Researcher: The target is a sulfurtransferase from Rhodobacterales: MFNLKALFGTGLDAADAIEKHRNGTITVVDVRDLTEVRTSGLARGALHIPLSSLQKKADPKNPEFITDLHANACIALYCASGARSMAGKRILKKLGYQNVHNIGGLDHWRRAGGVVEAI

The starting nanobody, numbered sequentially along its chain, is: QVQLVETGGGLVQAGGSLRLSCATSGFTVSTSGGGWYRQAPGKERELVASINRNGRTYYADSVKGRFTISRDNAKNTISLEMNSLKPDDTAVYYCNISITGVGATTNWGQGTQVTVSS

Modeller: Every structure and outcome here is a computed prediction, not a laboratory measurement.

Researcher: If you tried Ser50 to Leu and Ser98 to Arg in the binder, what would you anticipate for binding?

Modeller: A large predicted decline, with no reliable pose. In CDR3, Ser98 lies against target Ile66 and hydrogen-bonds to Thr67, which CDR2's Ser50 only grazes. Either larger side chain might crowd this spot. The starting sequence remains the working design.

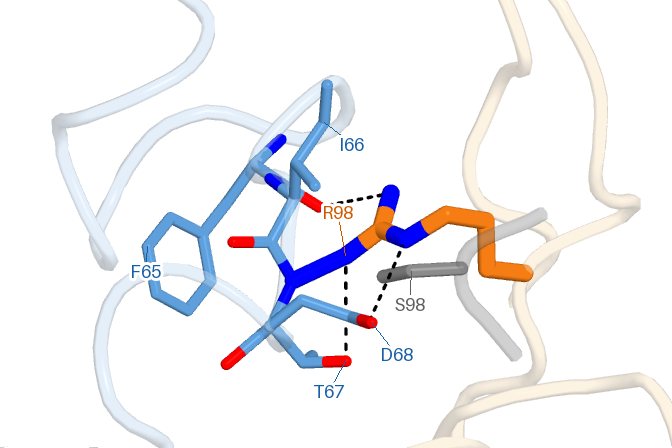
Binder Ser98 to Arg near target Ile66 and Thr67, with the old side chain gray, the new one orange and target residues blue. Throughout, dashed lines are the polar contacts of just the one model drawn; the discussion ignores those that don't recur across predictions.

Researcher: What do Gly34 to His and Gly35 to Ser do to binding?

Modeller: Predicted binding holds steady, so neither is kept. In CDR1, His34 loses glycine's backbone hydrogen bond to target Thr67, while Ser35 settles closer against that residue. Binder Arg53 gains a salt bridge to target Asp68, and binder Thr106 loses its bonds to the backbone of target Glu64 and Phe65. Gains and losses may cancel.

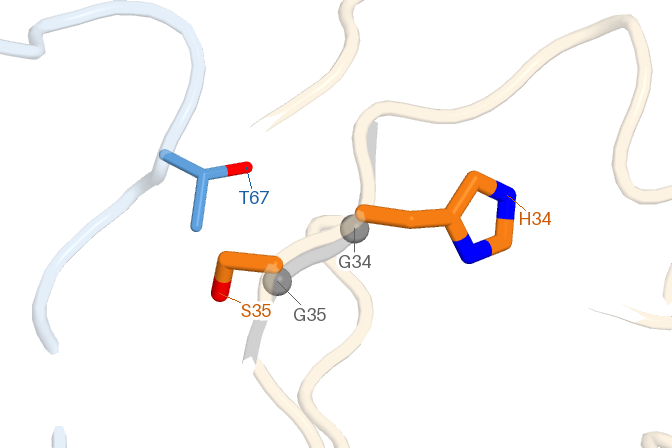
Binder Gly34 to His and Gly35 to Ser beside target Thr67.

Researcher: Tell me what Arg53 to Leu and Thr106 to Gly do to affinity.

Modeller: They lower predicted affinity sharply and are dropped. CDR2's Arg53 hydrogen-bonds to target His21 and the Gly45 backbone, while CDR3's Thr106 rests against target Glu64 and bonds to the backbone there. Neither new residue can make side-chain hydrogen bonds, but without a dependable pose I can't divide the blame.

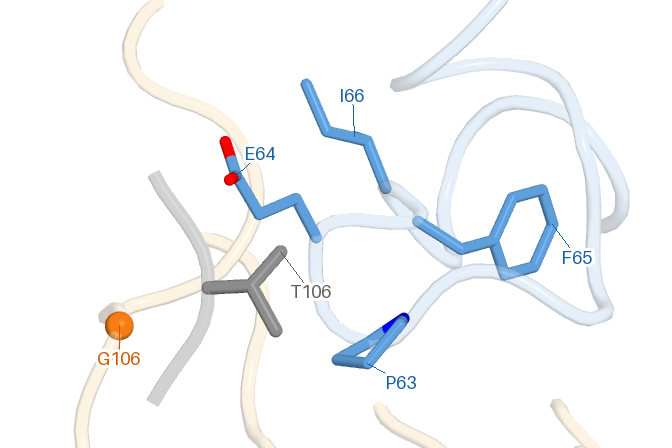
Binder Thr106 to Gly beside target Glu64 and Phe65.

Researcher: What would you anticipate from Thr100 to Ser with Thr105 to Ile?

Modeller: A predicted decline and an uncertain pose, so the working design stands. Both sit in CDR3, where Thr100 leans on target Leu47 and Thr105 just brushes target Ile66. Serine lacks threonine's methyl group, which may cost nonpolar contact, though Ile105 could also be responsible.

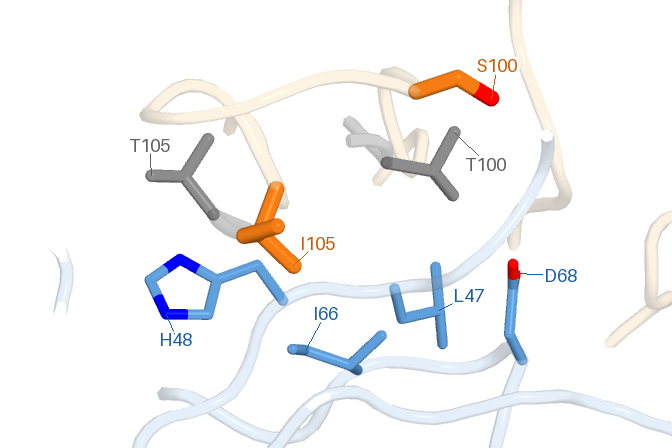
Binder Thr100 to Ser and Thr105 to Ile near target Leu47 and Ile66.

Researcher: What do Gly35 to Leu and Ser50 to Thr do to binding?

Modeller: They weaken predicted binding and are set aside. Both original residues sit at the edge of contact with target Thr67, and Ser50 also skims target His70. Branched side chains may fit poorly here, but there is no trustworthy pose to check.

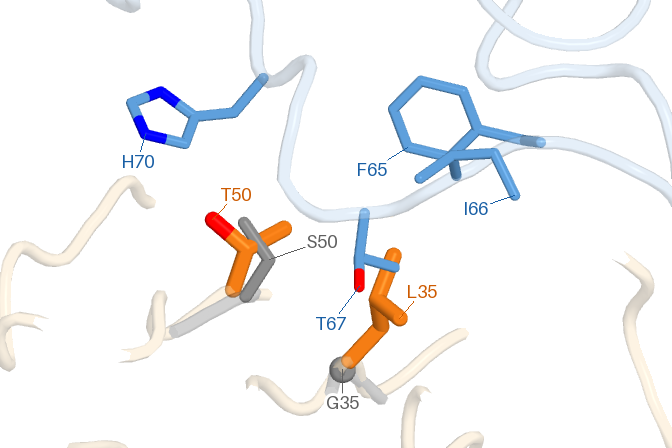
Binder Gly35 to Leu and Ser50 to Thr, overlaid on the earlier pose near target Thr67 and His70.

Researcher: Tell me what Ser50 to Asn and Asn52 to Lys do to affinity.

Modeller: They lower it in the prediction, so neither stays. CDR2's Asn52 lies just within reach of target Asp68, where lysine might offer a complementary charge, yet no convincing pose emerges. Leucine, threonine and asparagine at binder position 50 all accompany declines, hinting at limited room, though each comes with another replacement.

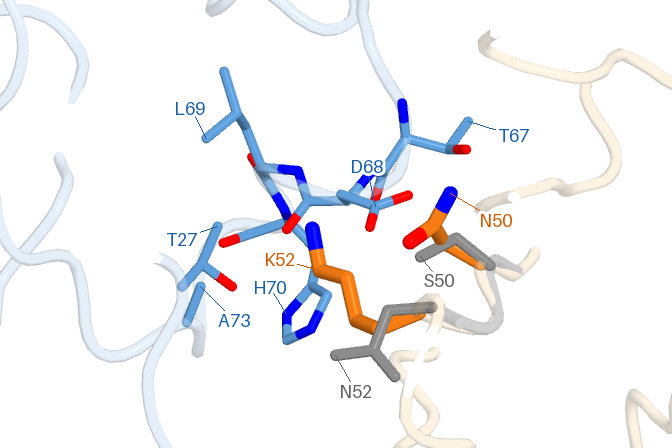
Binder Ser50 to Asn and Asn52 to Lys, overlaid on the earlier pose near target Thr67, Asp68 and His70.

Researcher: If you tried Gly33 to Asn and Ser98 to Ala, what would you expect?

Modeller: A predicted decline with no settled pose, and we keep the working design. Gly33 in CDR1 makes a backbone hydrogen bond to target Asp68, which a larger residue might disturb. Ala98 lacks the hydroxyl that serine offers target Thr67. Either could matter.

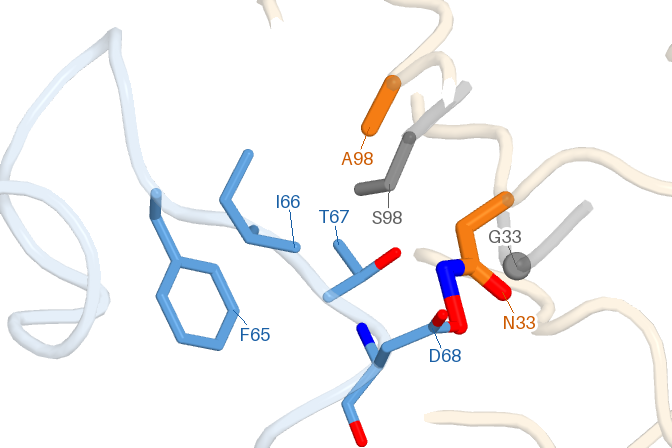
Binder Gly33 to Asn and Ser98 to Ala near target Thr67 and Asp68.

Researcher: What do Gly33 to Ala and Asn52 to Gly do to binding?

Modeller: Nothing notable in the prediction, so they aren't adopted. Ala33 gives up the backbone bond to target Asp68, and position 52 stays in marginal contact with it. Binder Arg53 gains the salt bridge to Asp68, perhaps compensating, while binder Ser98 loses one bond to target Thr67.

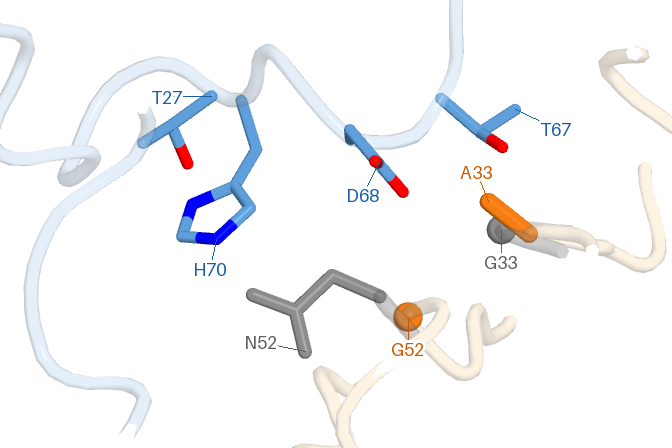
Binder Gly33 to Ala and Asn52 to Gly near target Thr67 and Asp68.

Researcher: Tell me what Gly34 to Met and Asn54 to Leu do to affinity.

Modeller: They leave predicted affinity about the same, and the working design stays. Met34 loses the backbone bond to target Thr67. In CDR2, Leu54 keeps asparagine's contact with target Gly24 and adds Asn23. Neither histidine nor methionine at binder position 34 engages the target much, which may explain why both seem tolerated.

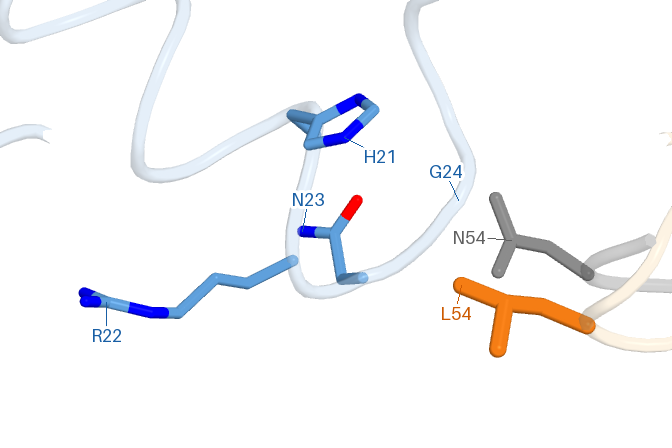
Binder Asn54 to Leu beside target Asn23 and Gly24.

Researcher: What would you anticipate from Gly33 to Ala with Thr106 to Asp?

Modeller: A large predicted decline with no reliable pose, so the pair is discarded. Ala33 appears in an earlier neutral variant, which points toward Asp106. It replaces a hydroxyl that bonds to the target backbone with a negative charge, next to the target's likewise negative Glu64.

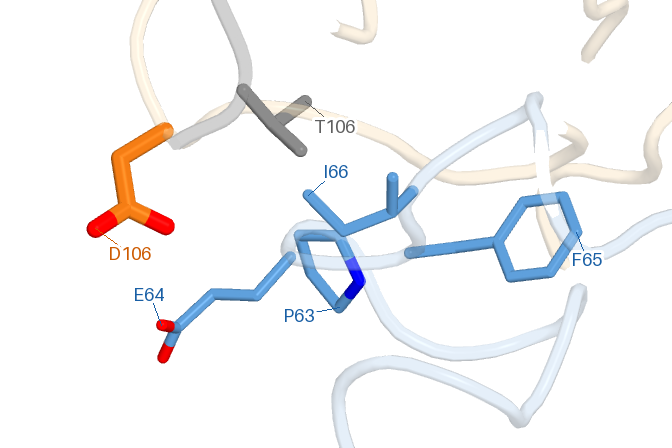
Binder Thr106 to Asp, overlaid on the earlier pose beside target Glu64 and Phe65.

Researcher: What do Gly33 to Ala and Gly35 to Asn do to binding?

Modeller: They strengthen predicted binding greatly, and this becomes the working design. Where Gly35 hardly reaches target Thr67, Asn35 fits against it and forms a hydrogen bond, a natural pairing of amide and hydroxyl. Ala33 again loses the backbone bond to target Asp68, and binder Arg56 gains a bond to target Asn72. Asn35 is the likelier contributor, though it isn't tested alone.

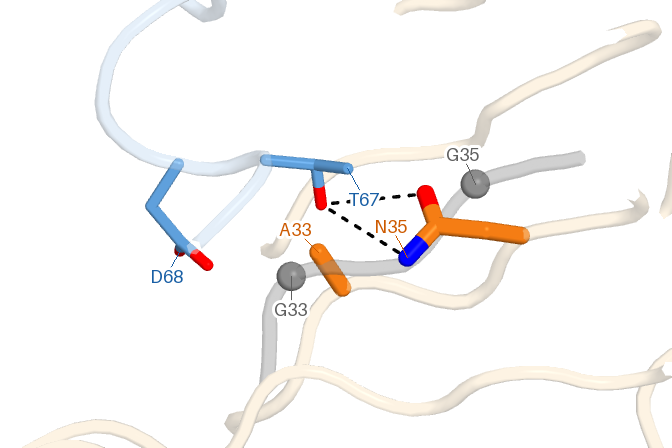
Binder Gly33 to Ala and Gly35 to Asn beside target Thr67 and Asp68.

Researcher: Tell me what Asn52 to Gln and Thr100 to Leu do to affinity.

Modeller: They raise predicted affinity, and both join the working design. The longer Gln52 turns a glancing touch on target Ala71 into close contact. Leu100 keeps threonine's contact with target Leu47, a good nonpolar match, and also reaches Asp68. Binder Val102 now meets target Leu34. Fuller packing seems to outweigh a lost backbone bond between binder Gly101 and target His48.

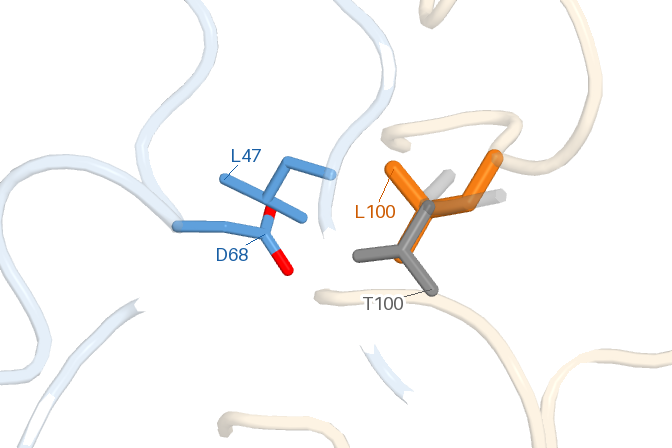
Binder Thr100 to Leu beside target Leu47 and Asp68.

Researcher: If you tried Val29 to Ile and Ser98 to Asn, what would you expect?

Modeller: A predicted improvement, and both are carried forward. Ser98 at this stage bonds only to target Asp68. Asn98 instead bonds to the backbone of target Phe65 and Thr67 and to the Thr67 side chain, while nestling against Ile66. An amide can both donate and accept hydrogen bonds, which suits this loop. Binder Ser50 also gains a bond to Thr67. CDR1's position 29 makes no lasting contact with either side chain, so any contribution is probably indirect.

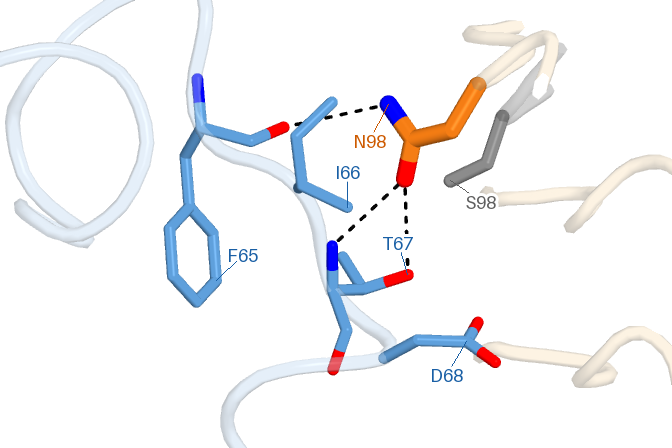
Binder Ser98 to Asn beside target Phe65, Ile66, Thr67 and Asp68.

Researcher: What do Asn35 to Ser and Thr106 to Leu do to binding?

Modeller: They weaken predicted binding severely, leaving no dependable pose, and neither is kept. The shorter serine may miss asparagine's bond to target Thr67, and leucine has no hydroxyl for the backbone of target Glu64 and Phe65. Every variant that replaces binder Thr106 fares much worse. Yet an earlier one loses those bonds harmlessly, so threonine's shape may matter too.

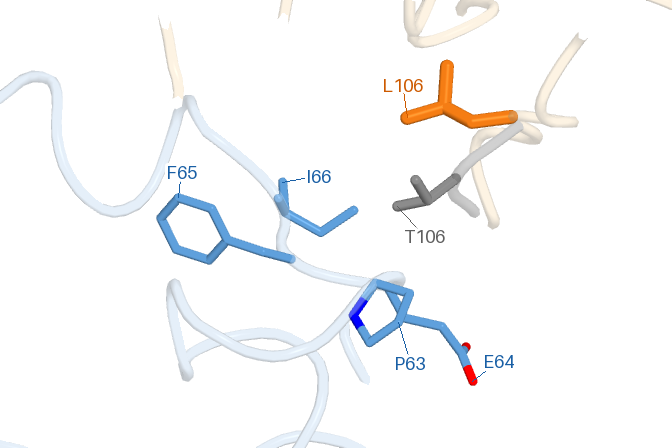
Binder Thr106 to Leu, overlaid on the earlier pose beside target Glu64 and Phe65.

Researcher: Tell me what Asn35 to Gly and Asn98 to Gln do to affinity.

Modeller: They lower predicted affinity sharply, so the working design holds. Gln98 keeps all of asparagine's contacts, but Gly35 loses its hold on target Thr67. The binder's framework Leu47 and its Ser50 also lose their packing and hydrogen bond, respectively, with Thr67. That suggests Asn35 helps organize the surrounding contacts.

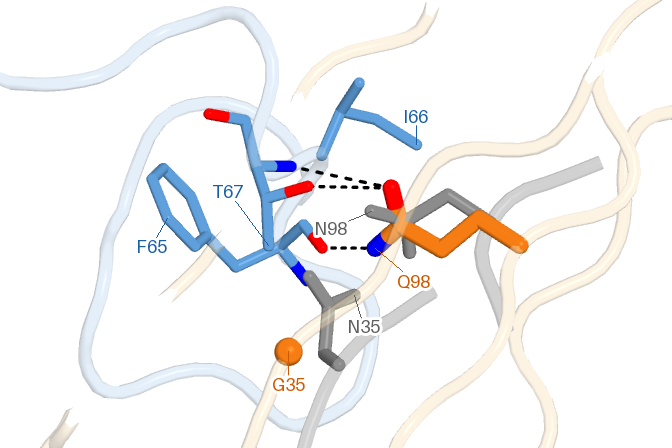
Binder Asn35 to Gly and Asn98 to Gln near target Phe65, Ile66 and Thr67.

Researcher: What would you anticipate from Asn35 to Gly with Gln52 to Thr?

Modeller: A large predicted decline, so these are dropped. Gly35 again leaves target Thr67, with the same losses at binder Leu47 and Ser50. The shorter Thr52 gives up glutamine's packing on target Asp68 and Ala71, only skimming Asp68 and His70. The repeated pattern implicates losing Asn35, though Thr52 may add to the cost.

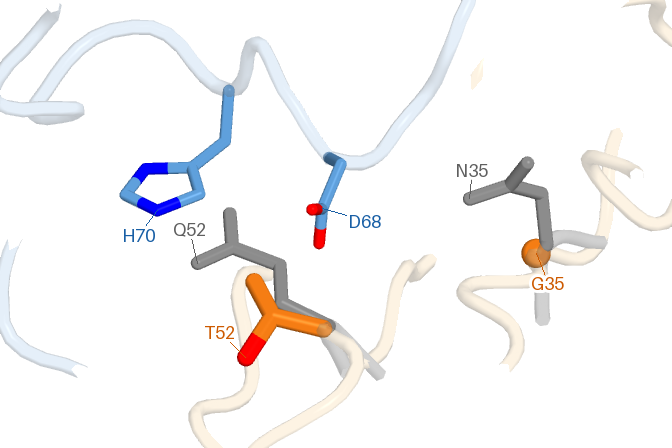
Binder Asn35 to Gly and Gln52 to Thr near target Asp68 and His70, with the old binder overlaid on the new pose.

Researcher: Which design comes out best overall?

Modeller: The one carrying Ile29, Ala33, Asn35, Gln52, Asn98 and Leu100. Its interface is confidently modelled, and it is predicted to bind far better than the start: QVQLVETGGGLVQAGGSLRLSCATSGFTISTSAGNWYRQAPGKERELVASIQRNGRTYYADSVKGRFTISRDNAKNTISLEMNSLKPDDTAVYYCNINILGVGATTNWGQGTQVTVSS

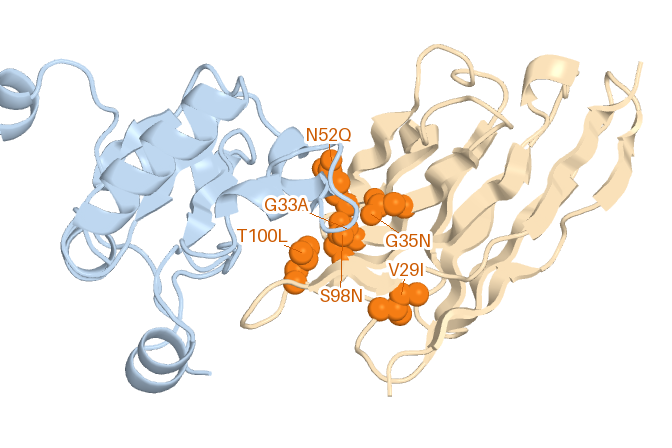
The final complex, with the target pale blue, the binder pale orange and side chains that differ from the start as orange spheres.

Researcher: What does this target want from a binder?

Modeller: The predictions favor compact, neutral polar side chains around target Thr67: binder Asn35, Ser50 and Asn98. They favor Thr106 against the backbone of target Glu64 and Phe65, with framework Trp108 beside target Pro63. Nonpolar binder Leu100 and Val102 cover target Leu47, Leu34, Val37 and Ile119, while the backbone of binder Gly103 and Ala104 bonds to target His48. In CDR2, Gln52 reaches target Ala71, Arg53 pairs with target Asp68, and Arg56 bonds to target Asn72.

They disfavor shrinking binder Asn35, enlarging Ser50, putting arginine or alanine at 98, and replacing Thr106 with glycine, aspartate or leucine. Binder positions 34 and 54 look more forgiving. Because replacements come in pairs, each single-position preference remains an inference.